Substitutions in a minibinder against glutathione peroxidase

The target is glutathione peroxidase, with the sequence: MSEDQISNVPPNQLSIDPRSPVYDEEVLSRDVGIRFNGVEKTNVVEYNVAEGWVRVEVPTAKDRRGNPMVVKLSGAVEPYFRLAK

The starting binder has the sequence: SIERVFVKLKKVGKLIIIEIFDQNGNHKAEFPVGDSDKNEDIVERITQALEVVYPKIRFSKKGKKIFLKHFIPAKKGKSVHFQIGNFSIFLSKQ

All structures and binding effects are computed rather than measured, and may be mistaken.

(1) The variant with His27 to Phe, Glu30 to Ser and Arg45 to Gly shows greatly reduced predicted binding. In the starting design, the incumbent, His27 hydrogen-bonds to target Ser74, Glu30 lies against target Lys72 and pairs with its backbone, and helix residue Arg45 rests on target Met69. The variant cannot be placed reliably, perhaps because Phe lacks a polar group and Gly has no side chain.

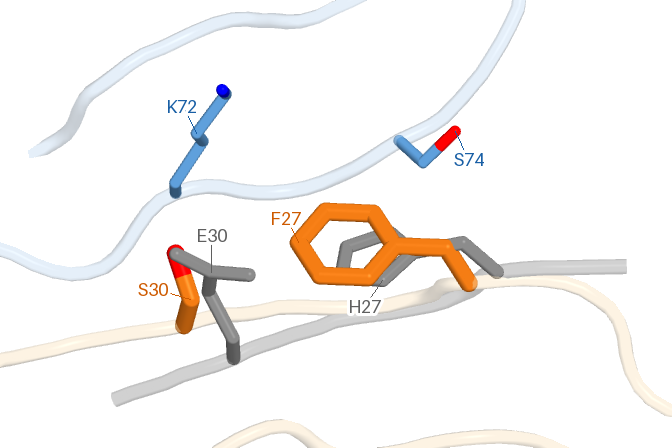
Glu30 to Ser and His27 to Phe beside target Lys72 and Ser74, with old side chains gray, new ones orange and target residues blue. Throughout, dashed lines are the polar contacts of just the one model drawn; only those that persist from model to model count as bonds in the text.

(2) Once His27 to Arg, Lys28 to Phe and Glu30 to Arg are introduced, the binder is predicted to bind far more loosely. The incumbent's Lys28 and Glu30, in its third strand, form backbone hydrogen bonds with target Ser74 and Lys72. No dependable complex emerges for the variant, but added positive charge near target Lys72 may disfavor this strand pairing.

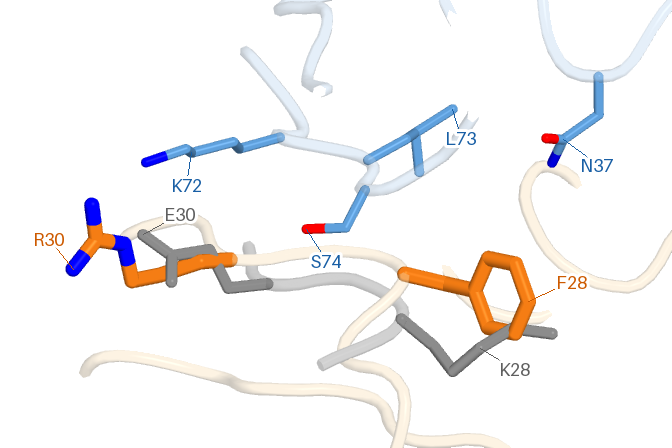
Glu30 to Arg and Lys28 to Phe, overlaid on the incumbent's pose near target Lys72, Leu73 and Ser74.

(3) By the model's reckoning, the variant with His27 to Asn, Ala29 to Gly and Arg45 to Lys is a much weaker binder than the incumbent. Its position on the target is uncertain. Ala29 only grazes target Lys72 and Leu73, but Gly could loosen the pairing strand, while the other substitutions may disturb contacts with target Ser74 and Met69.

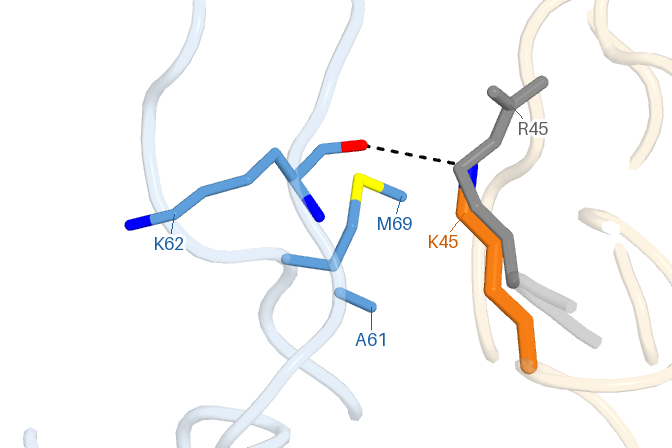
Arg45 to Lys beside target Ala61, Lys62 and Met69.

(4) From what the model says, Lys28 to Ser with Ala49 to Phe likely diminishes binding. Phe49 presses on target Met69 and Val71, which Ala49 hardly reaches, but the binder shifts. Its residue 28 now pairs with target Lys72 instead of Ser74, and His27 and Glu30 lose their hydrogen bonds. The large ring may push the strands out of register.

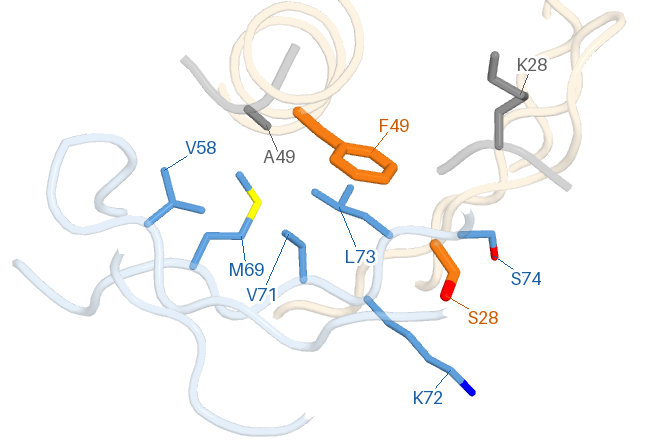
Ala49 to Phe and Lys28 to Ser among target Met69, Val71, Lys72 and Ser74.

(5) The combination of His27 to Leu, Gln48 to Arg and Ala49 to Met is a large predicted loss for binding. The incumbent's Gln48 hydrogen-bonds to the backbone of target loop residues Thr60 and Ala61. The variant has no trustworthy placement, though Leu cannot copy the His27 bond to target Ser74, and longer helix side chains may crowd the interface.

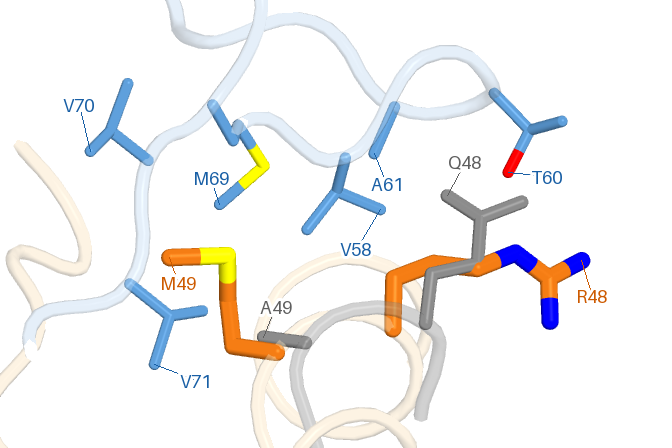
Gln48 to Arg and Ala49 to Met near target Thr60, Ala61, Met69 and Val71.

(6) With Arg45 to Leu and Ala49 to Glu in place, the modelled binder appears to fall far short of the incumbent. No clear binding mode is found. Ala49 faces the nonpolar target residues Val58, Met69 and Val71, where burying a carboxylate would probably be costly.

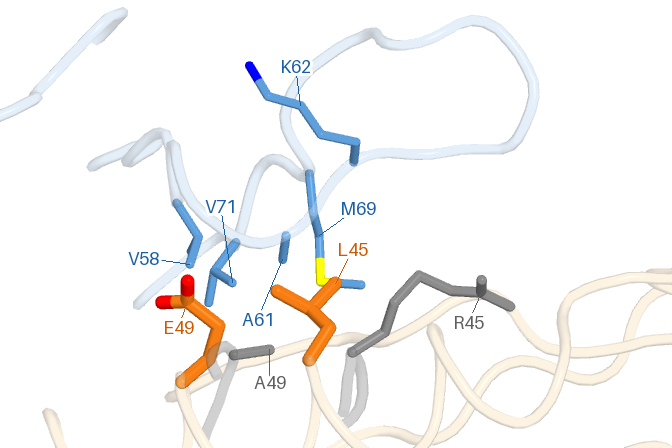
Arg45 to Leu and Ala49 to Glu, overlaid on the incumbent's pose near target Val58, Met69 and Val71.

(7) The variant with His27 to Thr, Glu30 to Arg and Val53 to Phe shows sharply reduced predicted binding. The original residues contact target Ser74, Lys72 and Leu73, respectively, and their replacements cannot be located with confidence. Repulsion between Arg30 and target Lys72 is plausible, as is crowding by Phe53.

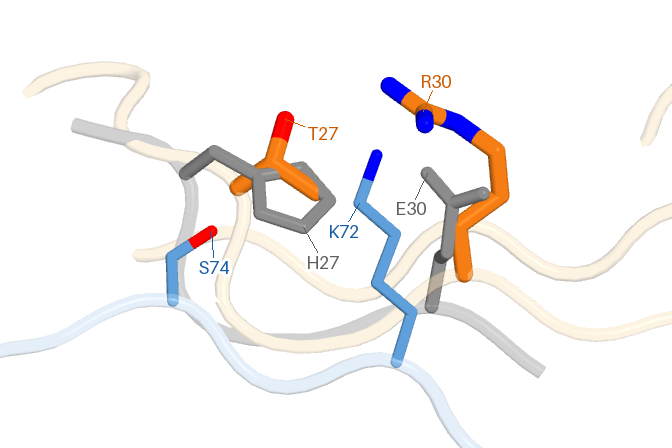
Glu30 to Arg and His27 to Thr, overlaid on the incumbent's pose beside target Lys72 and Ser74.

(8) Once Glu30 to Pro, Phe31 to Asp and Arg45 to Phe are made, the binder is expected to hold the target much more loosely. Its geometry is unresolved. However, Pro lacks the amide hydrogen used in strand pairing, and Asp puts a charge where Phe31 covers target Val71. The starting design remains the incumbent.

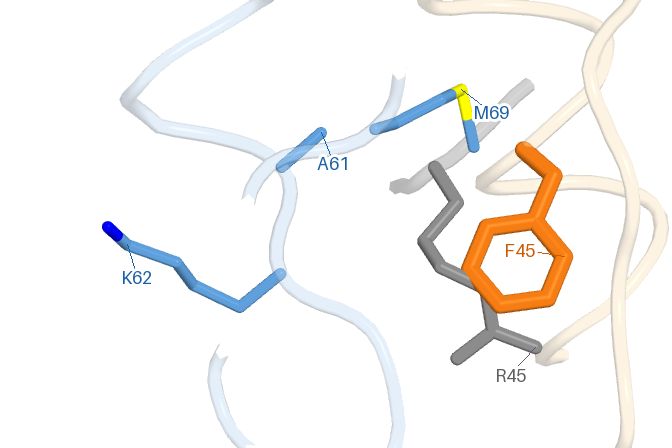
Arg45 to Phe, overlaid on the incumbent's pose near target Ala61, Lys62 and Met69.

(9) By the model's reckoning, the variant with Ser36 to Asp and Glu44 to Gln is a far stronger binder than the incumbent. Neither original residue contacts the target consistently, nor does Gln44, but Asp36 forms a salt bridge with target Arg64, and the binder's neighboring Asp37 joins it. Val52 also reaches target Leu73, while Pro32 leaves target Met69 and Gln48 loses part of its hold on target Thr60 and Ala61. Charge pairing is the likeliest explanation, although neither substitution is tested alone. Both are carried forward.

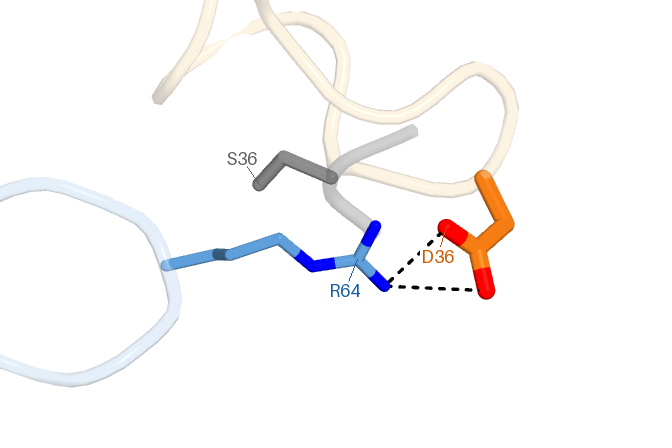
Ser36 to Asp beside target Arg64, with the previous binder overlaid on the new pose.

(10) From what the model says, combining Gly34 to Phe, Arg45 to Met and Gln48 to Ser likely enhances binding. Phe34 lies against target Arg64, which Gly scarcely meets. Met45 keeps the contact with target Met69 but gives up those that the incumbent's Arg45 makes with target Lys62 and Asp63. Ser48 hydrogen-bonds to target Thr60, Gln44 now bonds to that residue's backbone, and Ala49 settles on target Val71. The added ring and a closer helix fit may both contribute, and this variant becomes the incumbent.

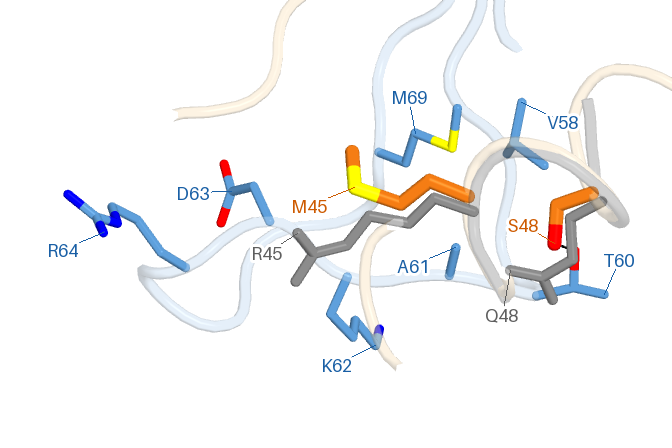
Arg45 to Met and Gln48 to Ser near target Thr60, Ala61, Lys62, Asp63 and Met69.

(11) Phe31 to Ile with Phe34 to Arg is a large computed loss for binding. Phe31 spans target Met69 and Val71, whereas Ile reaches only Val71. Arg34 brings a positive charge close to target Arg64, and the Asp37 salt bridge disappears. Pro32 and Val53 gain nonpolar contacts as Ala49 and Val52 lose some. Repulsion and poorer coverage probably outweigh the gains.

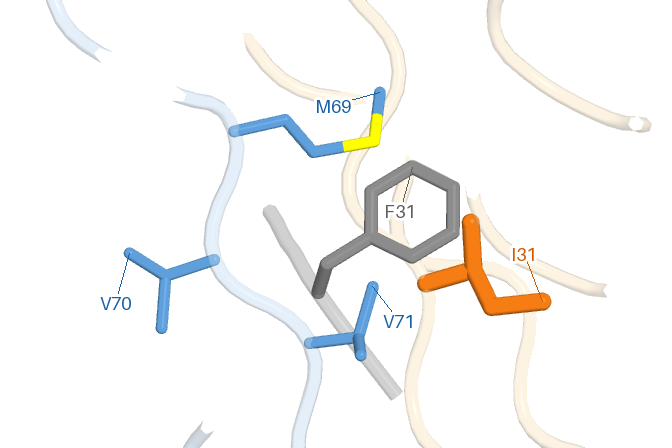
Phe31 to Ile beside target Met69, Val70 and Val71.

(12) With Lys28 to Leu, Phe34 to Tyr and Met45 to Lys in place, the binder appears in the model to underperform the incumbent. All three positions keep their contacts, and Lys45 adds a hydrogen bond to the backbone of target Lys62, so these contacts do not explain the decline. Elsewhere, Ala49 leaves target Val71 and Val53 replaces Val52 on target Leu73, which may reflect a less snug helix.

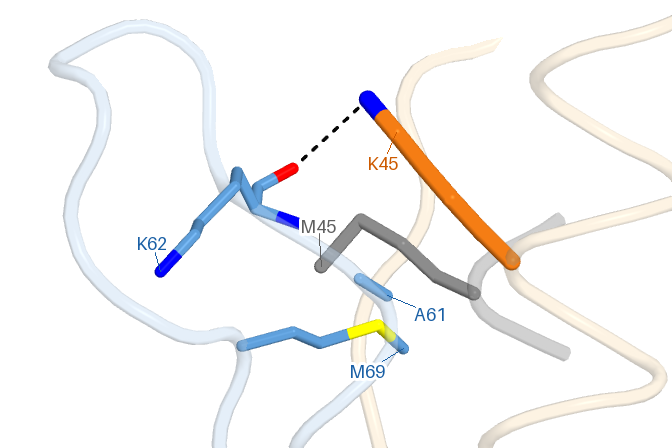
Met45 to Lys beside target Ala61, Lys62 and Met69.

(13) The variant with His27 to Ser and Ala29 to Met shows much lower predicted binding. Met29 reaches target Val71 and Leu73 more fully than Ala does, and Glu30 gains a salt bridge with target Lys72. However, Ser27 loses the hydrogen bond to target Ser74, and Ala49 parts from target Val71. These losses may matter more than the added contacts.

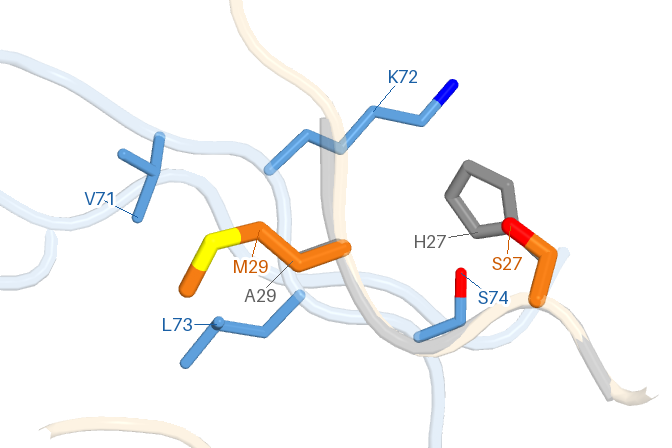
Ala29 to Met and His27 to Ser along target Val71, Lys72, Leu73 and Ser74.

(14) Once Lys28 to Arg, Phe34 to Trp and Asp37 to Ser are introduced, the binder is predicted to bind about as before. Arg28 keeps the backbone bond to target Ser74, and Trp34 still rests on target Arg64, but Ser37 gives up the salt bridge. Either that bridge is dispensable while Asp36 remains, or the other substitutions compensate. The incumbent is retained.

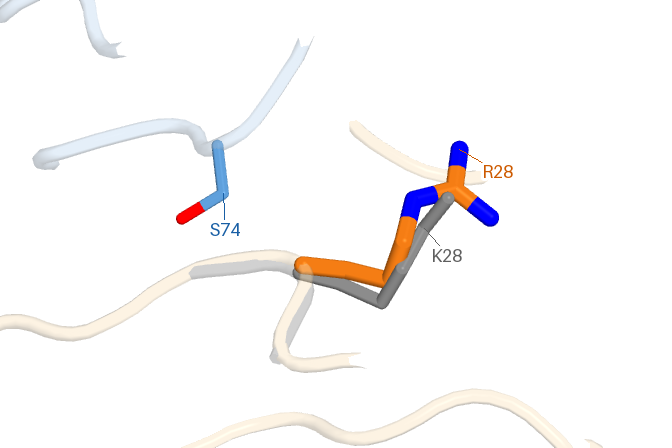
Lys28 to Arg beside target Ser74.

(15) By the model's reckoning, the variant with Ala29 to Trp, Glu30 to Gly and Gln44 to Met is a far weaker binder than the incumbent. It has no reliable docked structure. Trp may be too bulky beside the target strand, Gly may weaken pairing with target Lys72, and Met cannot reproduce the Gln44 hydrogen bond to target Thr60.

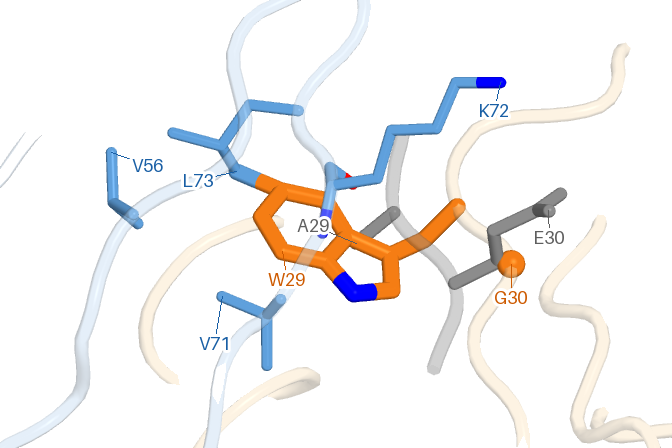
Ala29 to Trp and Glu30 to Gly near target Val56, Val71, Lys72 and Leu73.

(16) From what the model says, Asp36 to Tyr with Val53 to Trp likely diminishes binding greatly. Tyr36 still touches target Arg64 but forms no salt bridge. Trp53 contacts the target's Phe36 and Leu73, where Val only brushes Leu73. The lost charge pair, the added bulk or both may be responsible.

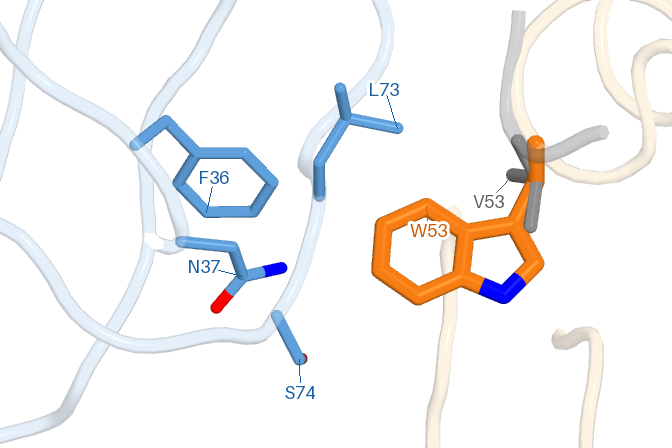
Val53 to Trp near target Phe36, Asn37, Leu73 and Ser74.

The best design overall is variant 10, which is predicted to bind far better than the start and has a confidently modelled interface. It carries Gly34 to Phe, Ser36 to Asp, Glu44 to Gln, Arg45 to Met and Gln48 to Ser.

Its sequence is: SIERVFVKLKKVGKLIIIEIFDQNGNHKAEFPVFDDDKNEDIVQMITSALEVVYPKIRFSKKGKKIFLKHFIPAKKGKSVHFQIGNFSIFLSKQ

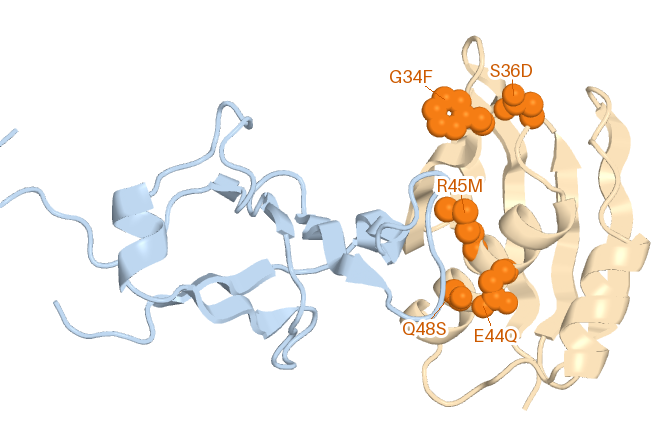
The final complex, with the target pale blue, the binder pale orange and side chains that differ from the start as orange spheres.

The predictions favor a binder strand whose backbone at positions 28 and 30 pairs with target Ser74 and Lys72, flanked by a hydrogen-bonding His27 and an aromatic Phe31. Every variant replacing His27 or Glu30 fares much worse, although none changes either alone. Around target Arg64, they favor an aromatic ring at binder position 34 and an acid at 36, with Asp37 apparently less important. On the binder helix, nonpolar Met45, Ala49 and Val52 suit the target patch of Val58, Met69, Val71 and Leu73, while neutral, polar Gln44 and Ser48 suit target Thr60.

Because the substitutions come in groups, what to avoid is inferred. The predictions disfavor positive charge at binder positions 30 and 34, Gly or Pro in the middle of the pairing segment, acids at 31 and 49, and bulky side chains at 29, 49 and 53, even where these add contacts.